The target was an SCP2 domain-containing protein from Planctomycetota: MDVRFANPDQVSLLSHIFASILRRGLADAGVARKVAGLGRIGVEMAGMSITADFGDSSVTLSPGRESCRAWVGGGMADLLEVCLRGAVVRPWLEGRVAWGGNPFALLKLLAVLAAARK

The starting antibody Fv, with VH and VL each numbered sequentially: VH: EVQLQQSGAELVRPGALVKLSCKASGFSLLRKVLHWVKQRPEQGLEWIGRIAIRTGDTIYDPKFQGKASITADTSSNTAYLQLSSLTSEDTAVYYCARPNPGIGFIGFDYWGQGTSVTVSS VL: DIQMTQSPASLSVSVGETVTITCRASENIYDNLAWYQQKQGKSPQLLVYAARNIADGVPSRFSGSGSGTQYSLKINSLQSEDFGNYYCQHRYNPFSLTFGGGTKLEIK

Co-folded model of the target and the binder:
Amino acid sequence: MDVRFANPDQVSLLSHIFASILRRGLADAGVARKVAGLGRIGVEMAGMSITADFGDSSVTLSPGRESCRAWVGGGMADLLEVCLRGAVVRPWLEGRVAWGGNPFALLKLLAVLAAARK
Amino acid sequence: EVQLQQSGAELVRPGALVKLSCKASGFSLLRKVLHWVKQRPEQGLEWIGRIAIRTGDTIYDPKFQGKASITADTSSNTAYLQLSSLTSEDTAVYYCARPNPGIGFIGFDYWGQGTSVTVSS
Amino acid sequence: DIQMTQSPASLSVSVGETVTITCRASENIYDNLAWYQQKQGKSPQLLVYAARNIADGVPSRFSGSGSGTQYSLKINSLQSEDFGNYYCQHRYNPFSLTFGGGTKLEIK
Repeated sequence: MDVRFANPDQVSLLSHIFASILRRGLADAGVARKVAGLGRIGVEMAGMSITADFGDSSVTLSPGRESCRAWVGGGMADLLEVCLRGAVVRPWLEGRVAWGGNPFALLKLLAVLAAARK
Repeated sequence: EVQLQQSGAELVRPGALVKLSCKASGFSLLRKVLHWVKQRPEQGLEWIGRIAIRTGDTIYDPKFQGKASITADTSSNTAYLQLSSLTSEDTAVYYCARPNPGIGFIGFDYWGQGTSVTVSS
Repeated sequence: DIQMTQSPASLSVSVGETVTITCRASENIYDNLAWYQQKQGKSPQLLVYAARNIADGVPSRFSGSGSGTQYSLKINSLQSEDFGNYYCQHRYNPFSLTFGGGTKLEIK
């Protein structure tokens, strides 16, 4: 699955980091199949926002807060801890990570992140 | 068991400042996000903004930027809404509300009783 | 930003009738929509979340439907306690949201 930028001339450092993580996770064909056609997932980190729009064969990253199927937000350190450790329950219970929308869509995103850790 | 208790009615003059409170009982605000909503007489609901209690991070609707300031005191389990430079347009009932915990869906399942603010010349 | 258009603005109906209130979004909102009832002098009460899930304690005569950009709240066999104001609500993300303009339901 190909990772693209909606505006390649204006790509934040956060977007580059997230794209790198997605590319690693989406190298797993089974995981890529799970998120194909998932639609828009929002990520908010330290007041910065990214929308990941999962299509059939590519995911497009754009800046901003768009209407999404699901979203996750928190501090940079807290979201990176989720990505690196794979444990989301404790940060959520402690209020360090917020989420909303469709929980099954977020579980599919977590599968991509889990595959990226390999 | 879960309850949001708001401060009493306010009668204030134009240009003044008012600070409203919302105290949680039956749960801790520490791990929660608390929202504030405005309702003018005979009008609909307007979202003001919210605070993530643990971090103090705030987000406001652009219409309330510079008008509203949301804060919290975790030791007293209380959130605050401060309104500055009051005008007649600020005459309203102000609610605090909590989103449904656990699954992060849209709705607010607990609302305070509301605080009436009247700005009169 | 997402614009939410709620209609009708007001409705005068009799007990026992069926009522439908609509909320239209300017773009797809992925079922991230809630409905509230607000009775005179009271705070809002959640009726429906995620477009169609009925909140605990809400009578079964209330139902939510719709997808994409158009959503509806339906009240079958209206009761006298159902009069008041009804609002839809959408969230952009976990941190921001918008309400519809409201519908005043009056008993004829």

All structures and changes in binding described here were predicted by computation, not measured.

The first round combined VH R54K + VH G102E + VL Y30R, and the modelled interaction got much weaker than in the starting design. VH R54, in CDR-H2, had hydrogen-bonded to the backbone of target E94 and rested against target R96. VL Y30, in CDR-L1, had lain along the target loop at S67, C68 and R69, while VH G102, in CDR-H3, had only grazed target W92 and W99. The variant could not be placed on the target with confidence, so its new contacts were unknown, and no single mutation could be blamed. The starting design was kept.

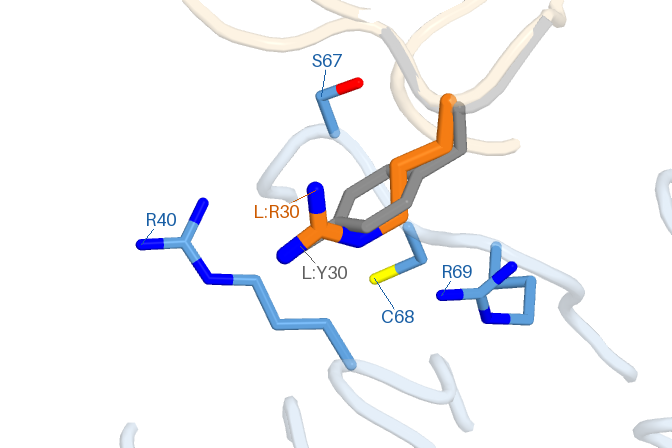
VL Y30R beside target R40, S67, C68 and R69, overlaid on the earlier pose, with the old side chain gray, the new one orange and target residues blue. In every panel, a dashed line is a polar contact in that particular model; the description keeps to bonds found in a majority of the models.

Round two tried VH I106F in CDR-H3, which was predicted to diminish binding. The isoleucine had packed against target W71, a strand residue. The phenylalanine lost that contact and merely brushed target G101, and the hydrogen bond between the backbones of VH G104 and target G101 disappeared too. The larger, rigid ring probably did not fit where the branched side chain had, and disturbed the loop around it. Isoleucine stayed.

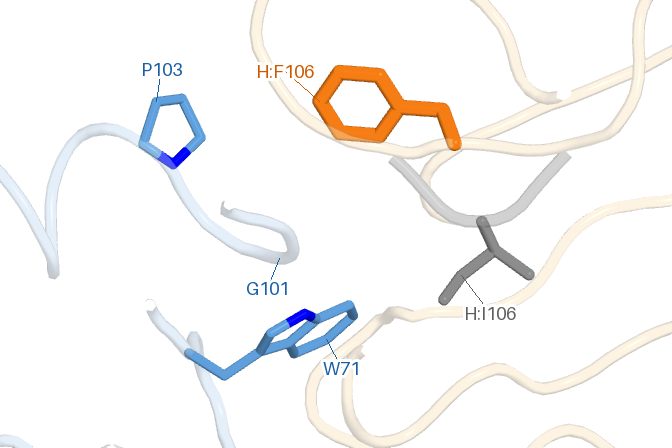
VH I106F with target W71, G101 and P103.

With VH G102V + VH I103L + VL F95L, in round three, the modelled interaction became far weaker. The two CDR-H3 residues had made only glancing contact, VH G102 with target W92 and W99, and VH I103 with target W99. VL F95, in CDR-L3, had sat against target E44 and G73. No reliable pose emerged. Losing either the flexibility of glycine or the flat face of phenylalanine could have mattered, but the round did not separate them, and all three mutations were dropped.

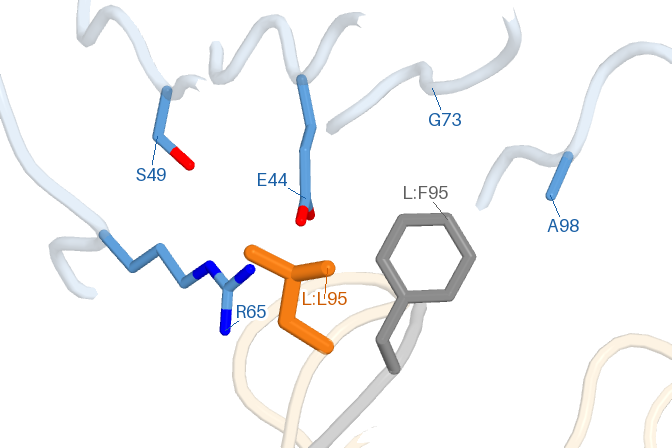
VL F95L, overlaid on the earlier pose, with target E44, S49, R65 and G73.

Round four reversed a charge with VH R54E, and the modelled interaction got weaker. The arginine had lain close to target R96, another positive residue, so glutamate might have seemed a natural partner. But the arginine had also packed against that residue and hydrogen-bonded to the backbone of target E94. Glutamate cannot donate such a bond and might have been repelled by the E94 side chain, although the variant gave no trustworthy pose in which to check this. The starting design remained the best so far.

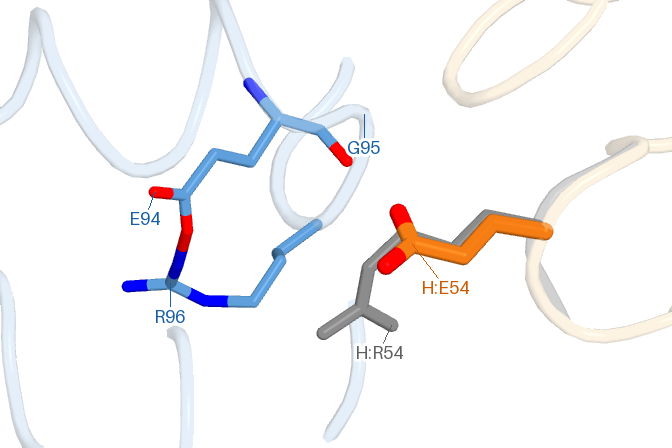
VH R54E, overlaid on the earlier pose, with target E94, G95 and R96.

In round five, VH R31K + VL Y30W + VL R91L was predicted to diminish binding sharply. Each original residue had touched the target: VH R31, in CDR-H1, at E94; VL Y30 along S67 to R69; and VL R91, in CDR-L3, at W71. The variant's placement was too uncertain to show what replaced those contacts. Keeping a positive charge at the first position and an aromatic ring at the second did not make the combination tolerable, though which mutation did the damage stayed open. None was retained.

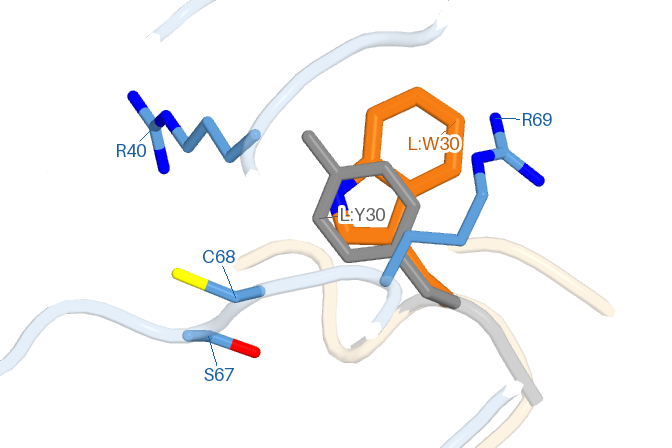
VL Y30W, overlaid on the earlier pose, with target R40, S67, C68 and R69.

Round six introduced VH A52D in CDR-H2, and the modelled interaction got stronger. Neither alanine nor aspartate made a steady contact with the target, so direct contacts did not explain the gain. Nearby, VH L30 came to pack against target W92 and L93, while VH R31 stopped packing against target E94, as did VH R54 against target R96. The aspartate may have acted indirectly, by altering how the VH loops sat. This became the best design so far.

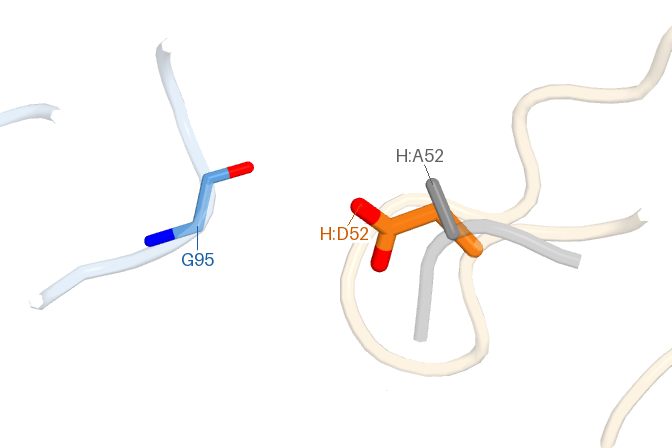
VH A52D with target G95.

On that background, round seven tested VL Y30E, which left the modelled interaction much weaker. The tyrosine had covered target S67, C68 and R69, and with glutamate there was no dependable pose. Target R40 and R69 offered positive charge in the neighborhood, but this stretch of loop apparently suited the broad surface of tyrosine better than a flexible, complementary charge. The mutation was discarded.

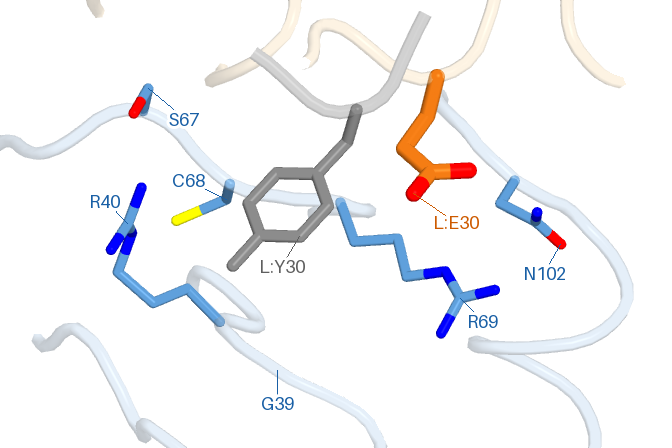
VL Y30E with target R40, S67, C68 and R69.

Round eight removed a hydroxyl in CDR-L3 with VL Y92F, and predicted binding was essentially unchanged. The tyrosine had packed against target E66 and S67, its backbone hydrogen-bonded to that of target C68. Phenylalanine kept only the packing against S67. This suggested that the hydroxyl contributed little overall, and the design carrying VH A52D alone remained the best so far.

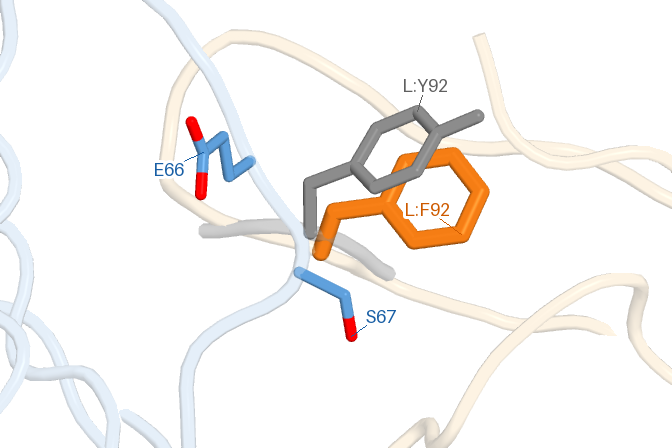
VL Y92F with target E66 and S67.

Next came VL R91Y, in round nine, which was predicted to diminish binding greatly. The arginine had lain against target W71, whereas the tyrosine variant settled into no convincing pose. Arginine can lay its long chain and flat, positive tip against the electron-rich ring of tryptophan, and a stiffer, neutral tyrosine may have been unable to reproduce that fit. Arginine was kept.

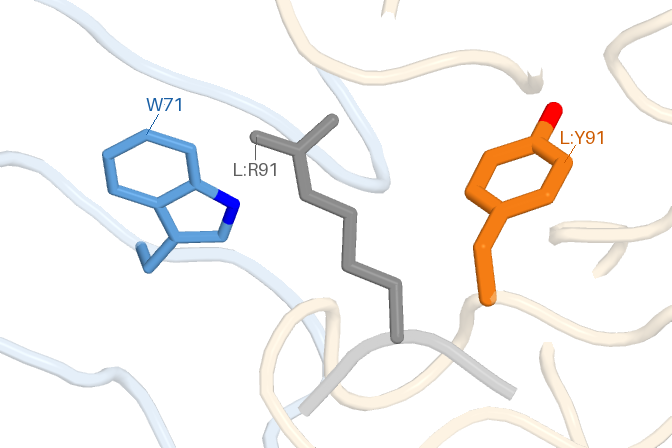
VL R91Y with target W71.

Round ten put a smaller ring at the same position, VL R91H, and the modelled interaction again got far weaker. Once more, the contact with target W71 gave way to an uncertain pose. Excess bulk was an unlikely explanation for histidine, so the reach or charge of arginine seemed the more probable requirement. The leucine in round five had lacked both as well, although it came with other mutations. The best design so far did not change.

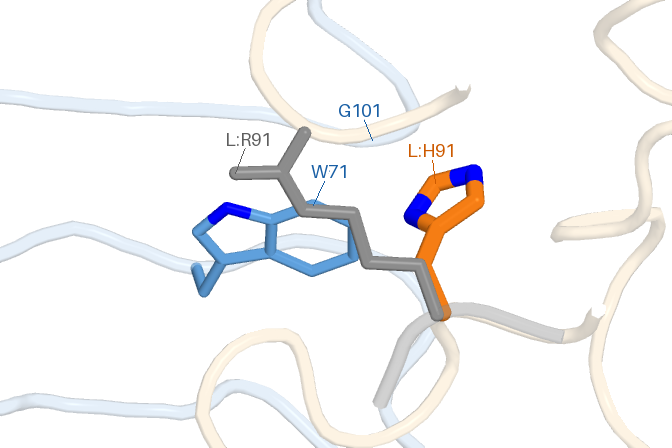
VL R91H, overlaid on the earlier pose, with target W71 and G101.

In round eleven, VH F105H in CDR-H3 weakened the modelled interaction. The phenylalanine had nestled against target W92 and W99. Histidine exchanged that packing for a hydrogen bond to the backbone of W99. Elsewhere, VH I106 lost its contact with target W71, and VL P94 gained one with target E44. The new contacts apparently did not repay the loss of hydrophobic packing against the tryptophans, and phenylalanine stayed.

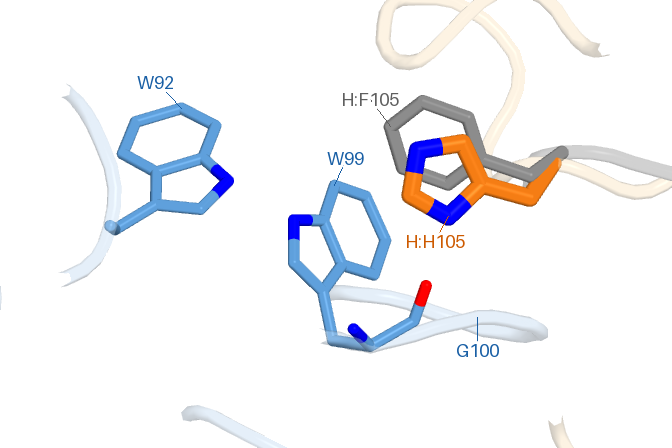
VH F105H with target W92, W99 and G100.

Round twelve brought together VL I29A + VL Y92F + VL P94I, a combination predicted to boost binding. In CDR-L1, VL A29 only skimmed target S67, as the isoleucine had. VL F92 gave up the packing against target E66 but kept that against S67 and, this time, the backbone hydrogen bond with target C68. Where VL P94 had rested on target W71, the isoleucine reached both W71 and E44, and neighboring VL N93 gained a hydrogen bond to the backbone of target E66.

Since VL Y92F alone had been neutral, VL P94I was a plausible contributor, offering more nonpolar surface and a freer backbone. It was never tested alone, however, so the credit belonged to the set. All three mutations joined VH A52D in the best design so far.

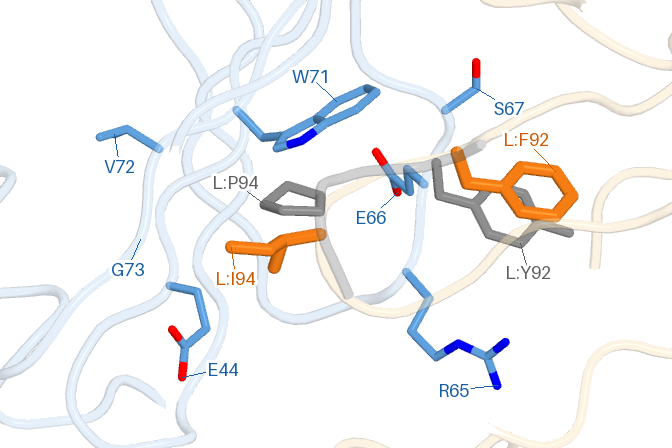
VL Y92F + VL P94I with target E44, R65, E66, S67 and W71.

Round thirteen added VH T55R in CDR-H2, and the modelled interaction grew stronger. The threonine had made no consistent contact, whereas the arginine formed a salt bridge with target E44. VH R54 also gained packing against target G95, while VH L30 came away from target W92 and L93, and VL F92 from target S67. A side chain long enough to pair with that acidic strand residue seemed to outweigh those losses, and the mutation was carried forward.

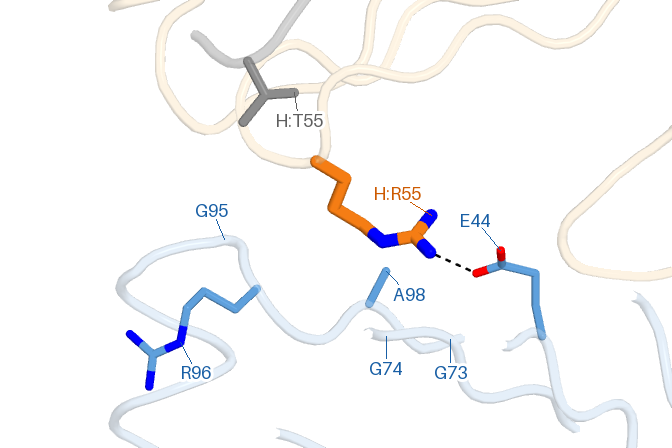
VH T55R, with the old binder overlaid on the new pose, near target E44, G73, G95 and R96.

In round fourteen, VL Y30S was predicted to diminish binding severely. By then the tyrosine packed against target R40 as well as S67, C68 and R69, and the serine variant could not be positioned reliably. Serine kept a hydroxyl but had neither the ring nor the reach. Together with the glutamate result, this pointed to the shape of tyrosine as the important feature. The earlier arginine and tryptophan variants were consistent with that, though both carried other mutations. Tyrosine was retained.

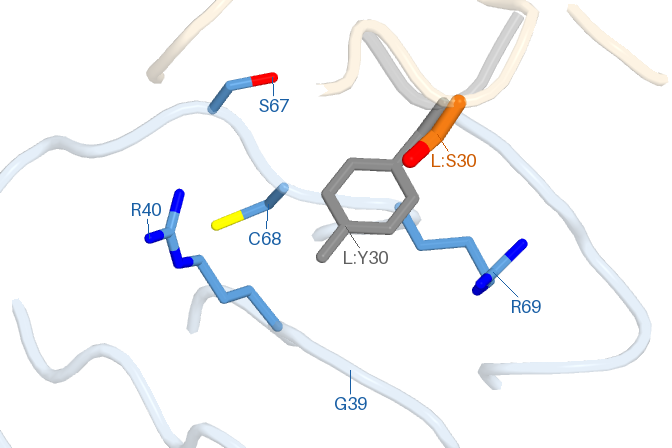
VL Y30S, overlaid on the earlier pose, with target R40, S67, C68 and R69.

The best design overall came from round thirteen and carried VH A52D + VH T55R + VL I29A + VL Y92F + VL P94I. Its interface was confidently predicted, and its modelled interaction was far stronger than that of the starting design.

Its sequence was: VH: EVQLQQSGAELVRPGALVKLSCKASGFSLLRKVLHWVKQRPEQGLEWIGRIDIRRGDTIYDPKFQGKASITADTSSNTAYLQLSSLTSEDTAVYYCARPNPGIGFIGFDYWGQGTSVTVSS VL: DIQMTQSPASLSVSVGETVTITCRASENAYDNLAWYQQKQGKSPQLLVYAARNIADGVPSRFSGSGSGTQYSLKINSLQSEDFGNYYCQHRFNIFSLTFGGGTKLEIK

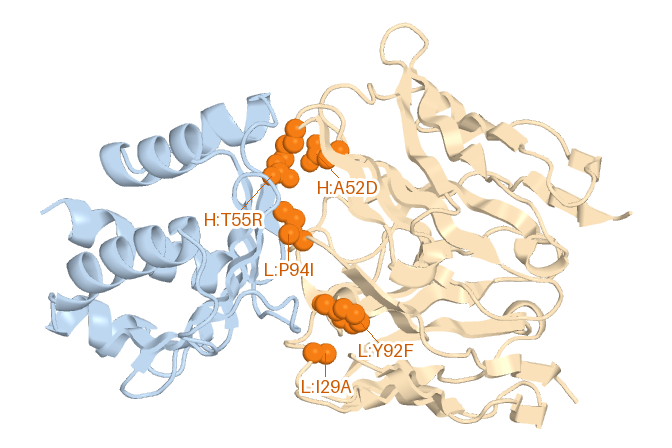
The final complex, with the target pale blue, the binder pale orange and the side chains that differ from the start shown as orange spheres.

Taken together, the predictions favored a binder that held the target loop from R65 to R69 with both packing and hydrogen bonds. That meant tyrosine at VL 30, supported by bonds from VL N28, N32, H90 and N93 and from the backbone of VL 92, where either tyrosine or phenylalanine served. Around target W71 they favored arginine at VL 91, isoleucine at VH 106 and, within the combination tested, isoleucine at VL 94. Target W99 was better matched by phenylalanine than by histidine at VH 105, next to the backbone bond from VH G104 to target G101.

The favored design also paired VL E27 with target R40 and VH R55 with target E44, a residue that VL I94 and F95 packed against. It kept arginine at VH 54 to reach the backbone of target E94, and had aspartate at VH 52, whose benefit appeared indirect. The predictions argued against shrinking VL Y30, putting rings at VL 91 or VH 106, trading hydrophobic packing for a hydrogen bond at VH 105, or placing glutamate at VH 54 or VL 30 merely because a target arginine lay nearby.